# Recognition of a DUF2543 protein by a nanobody

The target was a DUF2543 domain-containing protein from Enterobacteriaceae, possibly a single domain of it: MSNEIPLKFYDIADEYSKESAKPVSEAERDAVAYYFQSLITRLMGNEEISEEAQSEMAKEAGIDATRIDEIAEFLNTW

The starting binder was a nanobody (VHH): QVQLQESGGGLVQPGGSLRLSCAASGTDAYIFPGGWYRQAPGKERELVASIAIGGGTNYAESVEGRFTISRDNVKNTLYLQMNSLKPEDTAMYYCRDKLSGSWGQGTQVTVSS

Predicted structure:
Amino acid sequence: MSNEIPLKFYDIADEYSKESAKPVSEAERDAVAYYFQSLITRLMGNEEISEEAQSEMAKEAGIDATRIDEIAEFLNTW
Amino acid sequence: QVQLQESGGGLVQPGGSLRLSCAASGTDAYIFPGGWYRQAPGKERELVASIAIGGGTNYAESVEGRFTISRDNVKNTLYLQMNSLKPEDTAMYYCRDKLSGSWGQGTQVTVSS
């Protein structure tokens, strides 16, 4: 039995991929969607998220750390 | 699927204020990168204000300084506070969920001299 990431986070990952300098590959898609779920859930709860917390979340999700700033900018403007 | 319901429109005199609300419901309502748009008769629907998931806001030049967009994440509700209203603000106002592309049915704002 798997823990399913809600489809909405895959939709968000796909939108991010369209604007990203390096589009999200199929192999990365679960990790990027997981990262979006973690980040957005905290943001929608009005939490402040430090750079250190973002780095830990990226490591846990398995995304490339170079995506952290690009994703943050995407969420602040998209 | 997100369902959107606008409210708060009405008839108001120039210089007056109104607060529009957009209640989102449905299985995905808790994620709401959205905005307010307006359409006057015979014109294209135009963006008035938007708020990103991370909180960044954007305003049309014609309303900046007079209108304020905000979001209540507990109620899944998007607000537009409209101050210093002018006759040219008369339009049907719609909210939109940017992620799903869904629109509400609209609420009429009429600013009469």

The site was largely helical. It combined a hydrophobic surface, including target F9, I12, I40 and M44, with the target's C-terminal stretch of L75, N76, T77 and W78. Residues are numbered sequentially along each chain, not by an antibody convention.

In the starting complex, the binder's CDR2 lay along that terminal stretch, with A52 against target N76 and T77, I53 against target I40 and L75, and G54 in a backbone hydrogen bond with target L75. Binder P33 in CDR1 and K98 and L99 in CDR3 gathered around target W78. Binder D28 reached target K8, and framework residue N73 met target M44 and N46.

All structures here were modeled, so every effect on binding is a prediction rather than a measurement.

## Trial 1

D28->Q/A52->Q/K98->Y was predicted to weaken binding greatly relative to the starting design. The edits removed a negative charge near target K8, enlarged the residue facing target N76 and T77, and replaced the lysine lying on target W78. Crowding at binder position 52 was plausible, but the variant could not be placed reliably, and no edit could be singled out.

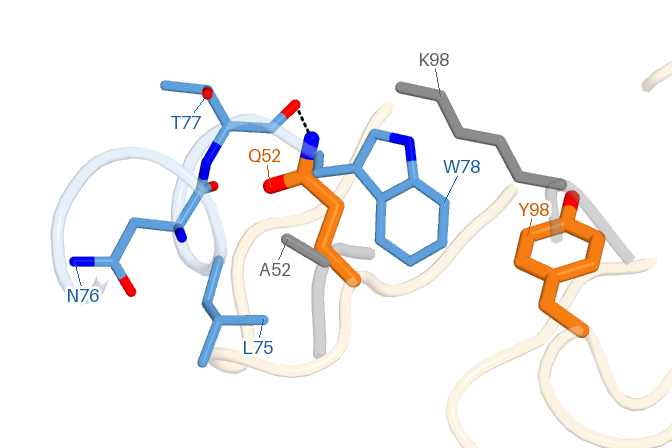
A52->Q and K98->Y beside target L75, N76, T77 and W78, with old side chains in gray, new ones in orange and target residues in blue. Each close-up shows one of several predicted models, with close polar atoms joined by dashes; only those that persist from model to model count as bonds in the text.

## Trial 2

With D28->N/K98->R/L99->T, predicted affinity fell. Binder L99 had rested on target K8, I12 and W78, and the shorter, more polar threonine may have covered that surface less well. The new binding mode was uncertain, however, and the other edits could also have contributed.

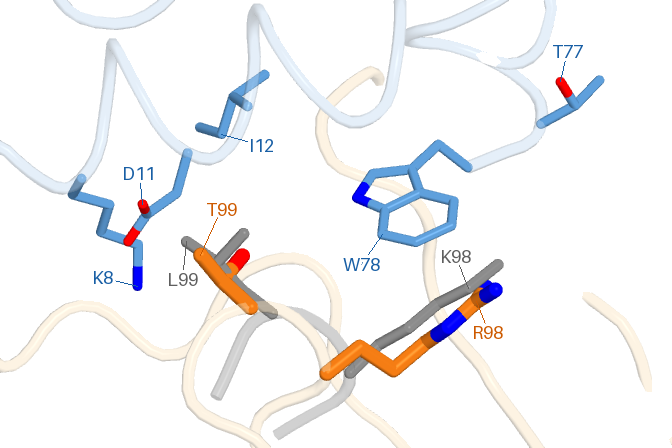
L99->T and K98->R near target K8, D11, I12 and W78.

## Trial 3

Y30->F was predicted to be neutral. The CDR1 tyrosine had only grazed target M44, whereas phenylalanine, lacking the hydroxyl, settled against target K8, F9 and I40. Binder I53 also gained contact with target W78. These additions brought no clear benefit, for reasons the contacts did not reveal, and the edit was not kept.

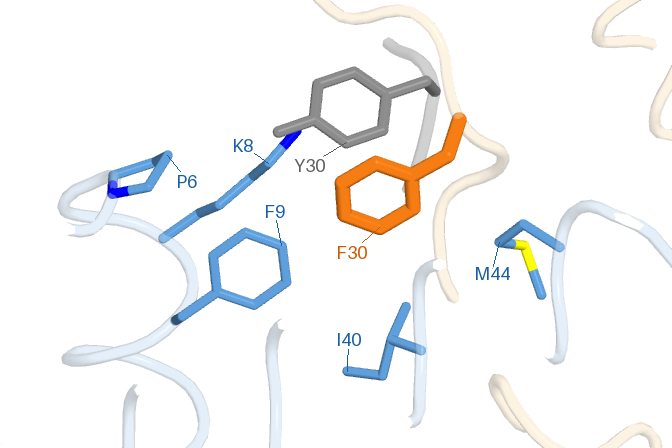
Y30->F among target K8, F9, I40 and M44.

## Trial 4

A29->M/I31->T/I53->G came out behind in the prediction. Binder A29 and I31 had made no lasting contact, but I53 had lain against target I40 and L75. Loss of that hydrophobic side chain was the likeliest cause, although no dependable model of the new complex was available to support the inference.

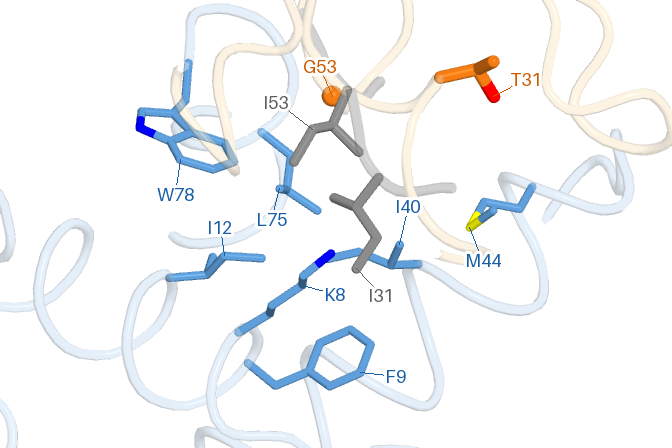
I53->G and I31->T with target F9, I12, I40, L75 and W78.

## Trial 5

I31->D/A52->L/G54->I was predicted to be deleterious. Binder A52 and G54 had sat close to the target's terminal stretch, and added bulk might have disturbed the backbone hydrogen bond to target L75. Aspartate at binder position 31 might instead have unsettled CDR1. The variant's orientation was too uncertain to decide between these explanations.

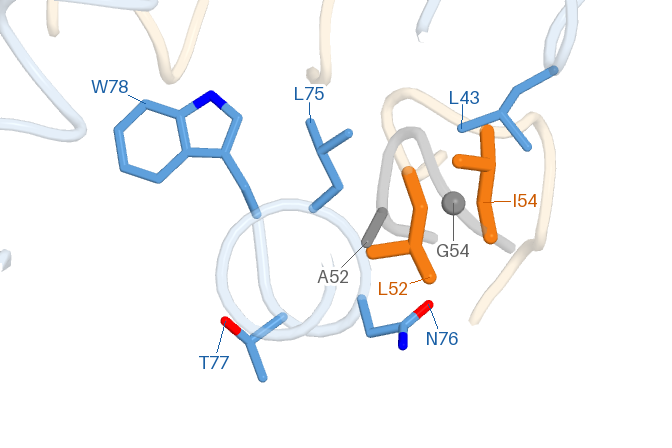
A52->L and G54->I facing target L43, L75, N76 and T77.

## Trial 6

Y30->N/P33->Y/G54->T was expected to give a weaker binder. A large ring replaced the compact proline beside target W78, and a β-branched residue replaced the glycine bonded to target L75. Either could have spoiled the local fit, as could the loss of the ring at binder position 30, but the new contacts were unresolved.

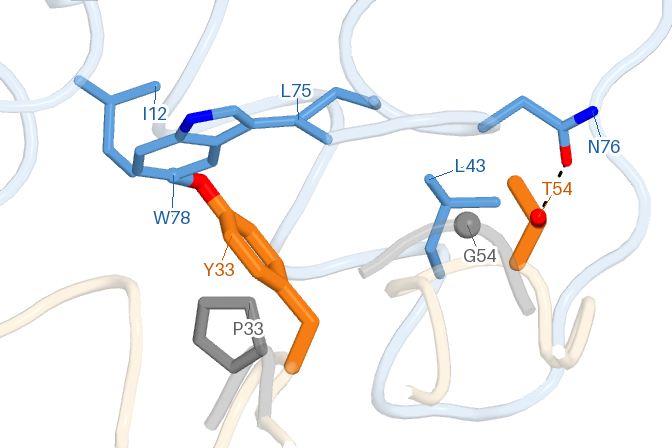
G54->T and P33->Y near target I12, L43, L75, N76 and W78.

## Trial 7

G56->R left predicted affinity about the same. The CDR2 glycine had scarcely reached target N76, while arginine lay against it and formed a salt bridge with target E73. Binder I53 also picked up target W78. The costs of desolvating and ordering a long charged side chain may have offset these gains, and the edit was set aside.

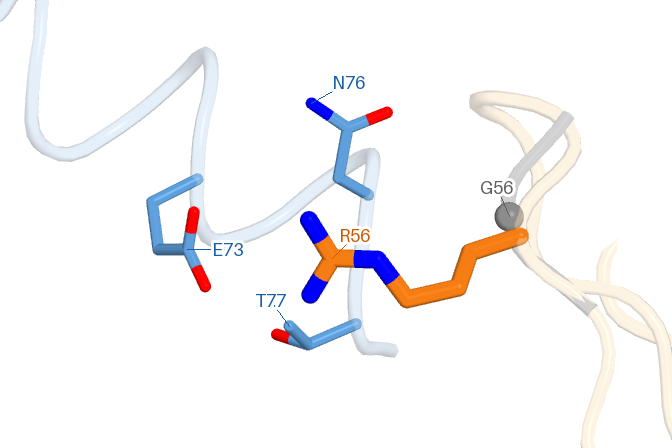
G56->R beside target E73, N76 and T77.

## Trial 8

D28->Q/I31->Q/A52->L came out far behind in the prediction. No well-defined complex emerged. As in trials 1 and 5, a larger residue had replaced the alanine against target N76 and T77, which suggested limited room there, although other edits accompanied it each time.

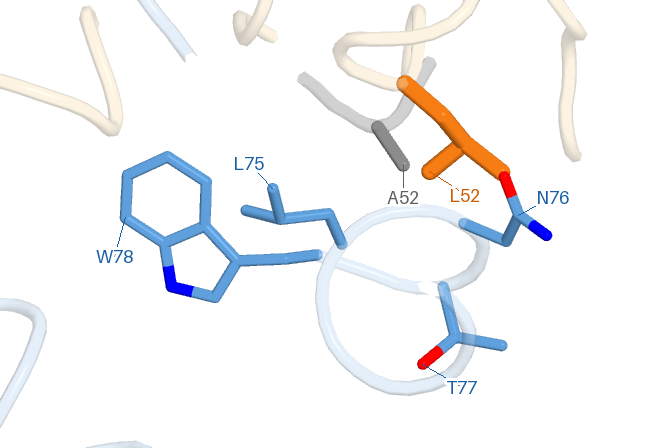
A52->L against target L75, N76, T77 and W78.

## Trial 9

L99->Y was neutral in the prediction. Leucine had made nonpolar contact with target K8, I12 and W78. Tyrosine stayed against target K8 and hydrogen-bonded to its backbone and to target D11, while binder I53 gained target W78. Polar bonds apparently compensated for the lost hydrophobic contact without surpassing it, and leucine was retained.

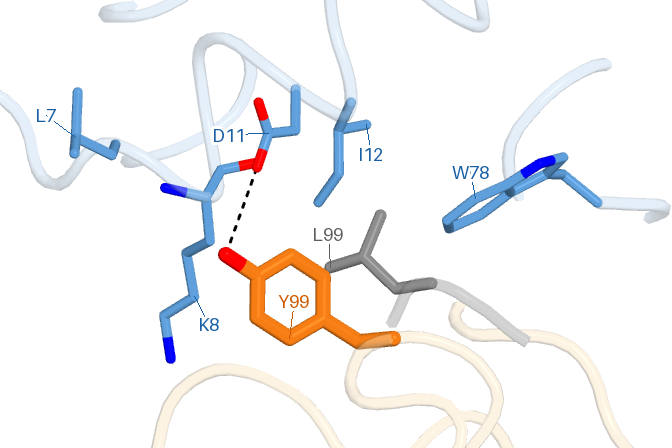
L99->Y with target K8, D11, I12 and W78.

## Trial 10

A52->W/K98->W/L99->Y was predicted to be strongly deleterious, leaving the starting sequence as the best design so far. The variant had no reliable placement on the target. Because L99->Y alone had been tolerated, suspicion fell on the tryptophans, particularly the one replacing the small alanine against target N76 and T77.

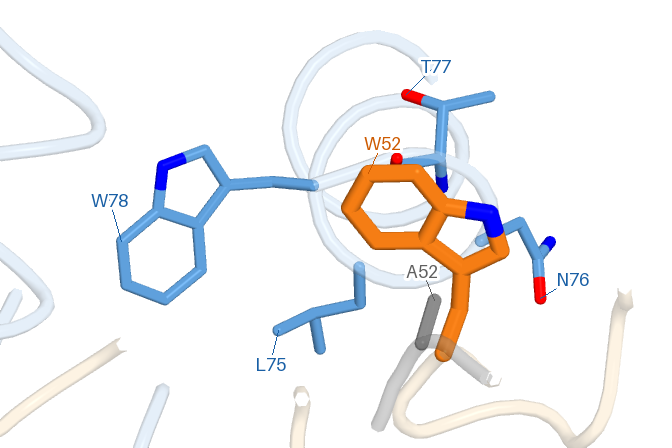
A52->W, with the variant overlaid on the earlier design's pose, beside target L75, N76, T77 and W78.

## Trial 11

D28->W/G54->L/K98->I was predicted to strengthen binding, and the variant became the best design so far. Binder L54 preserved the backbone hydrogen bond to target L75 and added side-chain contact with target L75 and N76, which glycine could not supply. Binder W28 exchanged a backbone hydrogen bond to target K8 for hydrophobic contact with target F9 and M44, whereas I98 lost the lysine's hold on target W78.

Elsewhere, binder Y30 gained target I40, and binder I53 gained target I12 and W78. Broader nonpolar burial was a reasonable explanation, but this trial alone could not apportion the credit.

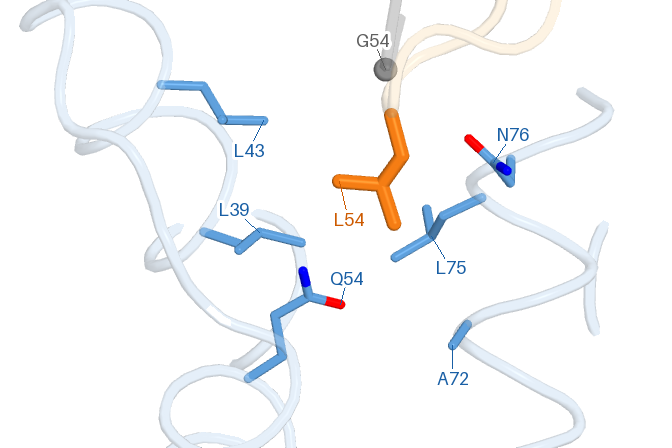
G54->L among target L39, L43, A72, L75 and N76.

## Trial 12

A52->S/L54->G/I98->K came out behind the trial 11 design in the prediction. The edits added a hydroxyl beside target N76, T77 and W78, removed the leucine lying on target L75 and N76, and restored the CDR3 lysine. The missing leucine was a plausible cause, though the variant's contacts could not be established.

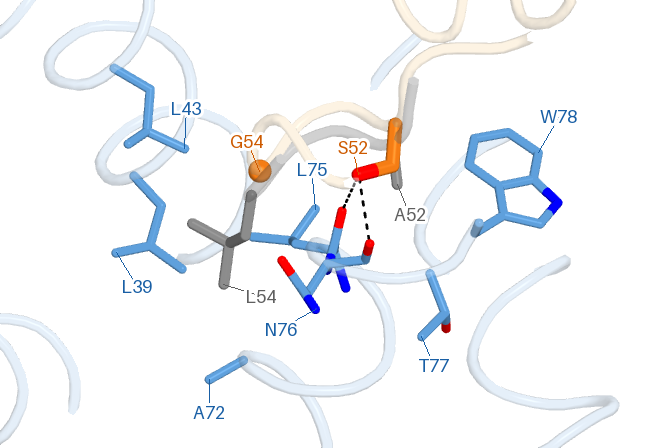
A52->S and L54->G near target L43, L75, N76, T77 and W78.

## Trial 13

Predicted affinity fell sharply with W28->Y/Y30->E/I53->V. Binder W28 had covered target F9 and M44, Y30 had met target K8, I40 and M44, and I53 had nestled among target I12, I40, L75 and W78. Each edit reduced nonpolar bulk, and glutamate brought a charge to a mostly hydrophobic surface. Any of these could have mattered, and no trustworthy pose distinguished them.

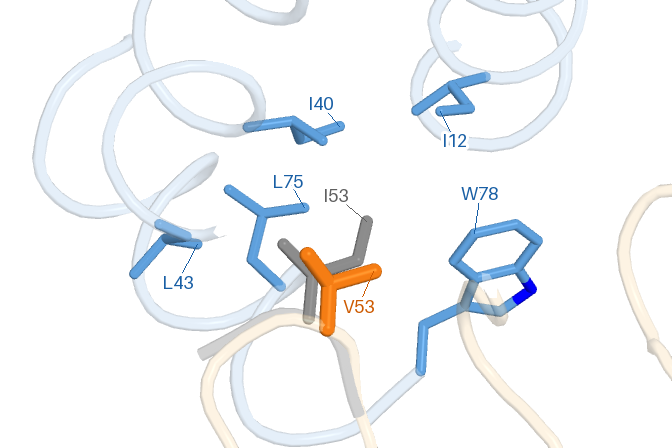
I53->V among target I12, I40, L43, L75 and W78.

## Trial 14

A52->S/I53->F/G56->R was expected to give a much weaker binder. Besides its side-chain contacts, binder I53 had formed backbone hydrogen bonds with target L75 and W78, and a rigid phenyl ring may have been incompatible with that close approach. G56->R had been tolerated alone, though in the starting design. With the complex poorly defined, the cause remained an inference.

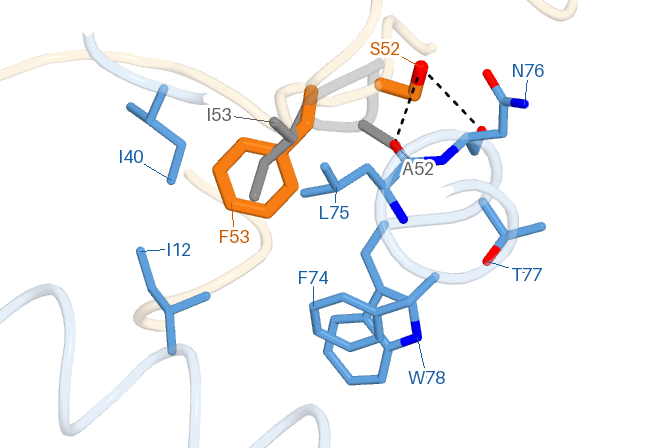
I53->F and A52->S with target I12, I40, L75, N76 and W78.

## Trial 15

L54->G alone was predicted to weaken binding greatly. The reversion removed the side chain resting on target L75 and N76, and the binder no longer adopted a well-defined position. This isolated L54 as important to the trial 11 design. Leucine probably buried nonpolar surface, and it may also have restrained CDR2 in a shape suited to backbone pairing.

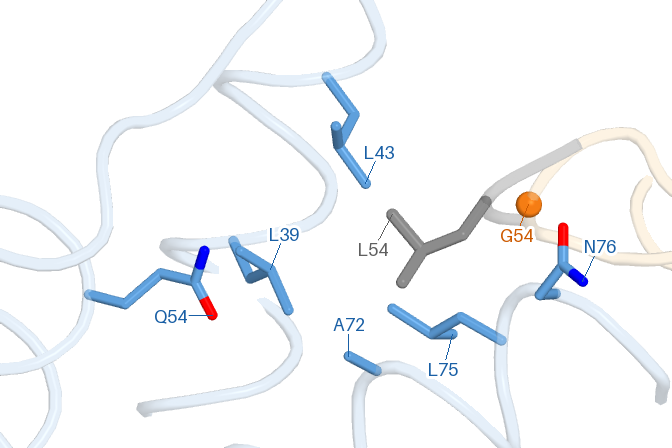
L54->G beside target L39, L43, A72, L75 and N76.

## Trial 16

A29->E/A52->L/I53->L was strongly deleterious in the prediction. Binder A29 had only brushed target M44, whereas A52 and I53 had fitted closely against the terminal stretch. Enlarging position 52 again accompanied a loss, and altered branching at position 53 may have added to it. The variant's own contacts were too uncertain to interpret.

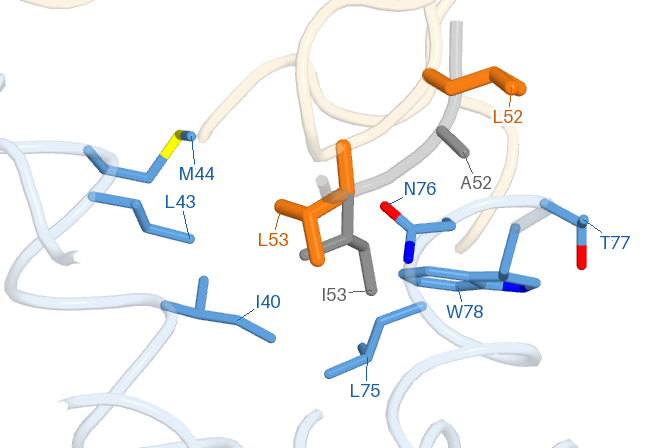
I53->L and A52->L facing target I40, L75, N76, T77 and W78.

## Trial 17

With W28->D/A52->S/I98->K, predicted affinity rose sharply, and this variant replaced the trial 11 design as the best design so far. Binder S52 remained against target N76 and T77 and added hydrogen bonds to the backbone of target L75 and N76. Serine thus supplied a polar group with little extra bulk. The restored K98 lay on target W78 again, as a lysine's long aliphatic stem can on an indole ring. Binder D28 made no persistent contact, and L99 lost target K8.

The serine's bonds offered an attractive explanation, but its effect was not separated from the reversions. A52->S and I98->K had also appeared in trial 12, with G54 and W28 in the binder, so any benefit from them seemed to depend on, or be outweighed by, the residues at those positions.

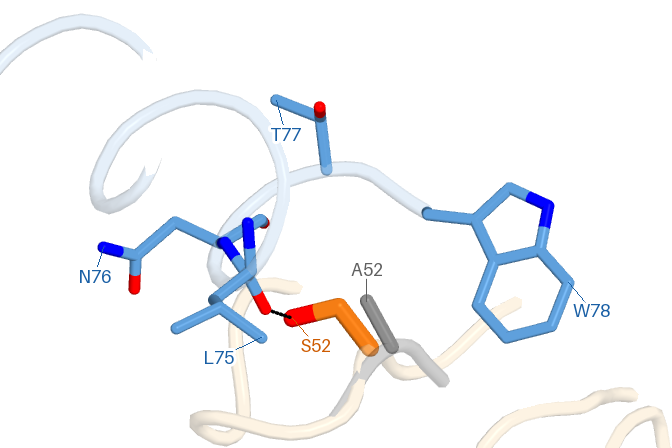
A52->S beside target L75, N76, T77 and W78.

## Trial 18

P33->S was predicted to be beneficial relative to the trial 17 design and was kept. In that design, the CDR1 proline had made only glancing contact with target W78. Serine lay against this residue and hydrogen-bonded to its backbone. Binder F32 also gained target K8 and I12, and S52 gained target W78. The benefit belonged to this one edit, though it could have arisen from the new bond, from releasing proline's constraint on the loop, or from both.

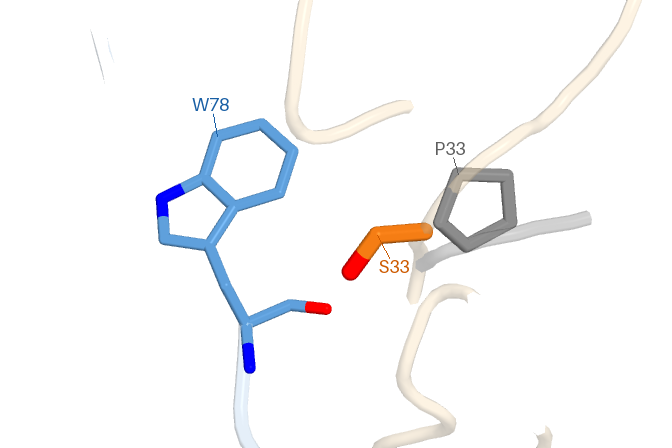
P33->S next to target W78.

## The final design

The best design overall came from trial 18: QVQLQESGGGLVQPGGSLRLSCAASGTDAYIFSGGWYRQAPGKERELVASISILGGTNYAESVEGRFTISRDNVKNTLYLQMNSLKPEDTAMYYCRDKLSGSWGQGTQVTVSS

It differed from the start by P33->S/A52->S/G54->L and was expected to be a much stronger binder, with a confidently modeled interface.

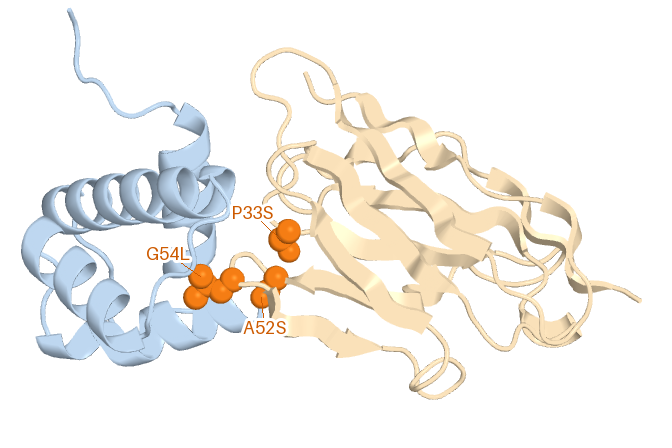
The whole final complex, with the target in pale blue, the binder in pale orange and the side chains that differ from the start as orange spheres.

## What this target wants from a binder

The predictions favored a CDR2 that paired with the target's C-terminal backbone while covering the adjacent hydrophobic surface. This meant a small hydrogen-bonding serine at binder position 52, isoleucine at 53 against target I40, L75 and W78, and leucine at 54 against target L43, L75 and N76. Around target W78, they favored serine at binder position 33, accompanied by K98 and L99. Binder F32 supplied an aromatic ring against target K8, F9, I12 and I40, while binder Y30, N73 and V74 lined the region of target L43, M44 and N46. The evidence was most direct for binder L54 and S33, each tested by a single edit.

The predictions argued against glycine at binder position 54. Less certainly, because the edits came in groups, they also disfavored residues larger than serine at 52 and the replacements tried for I53. Extra contacts from F30, R56 or Y99 in the binder brought no clear predicted gain. The designs that came out ahead were those with a closer fit to the target's L75 to W78 stretch.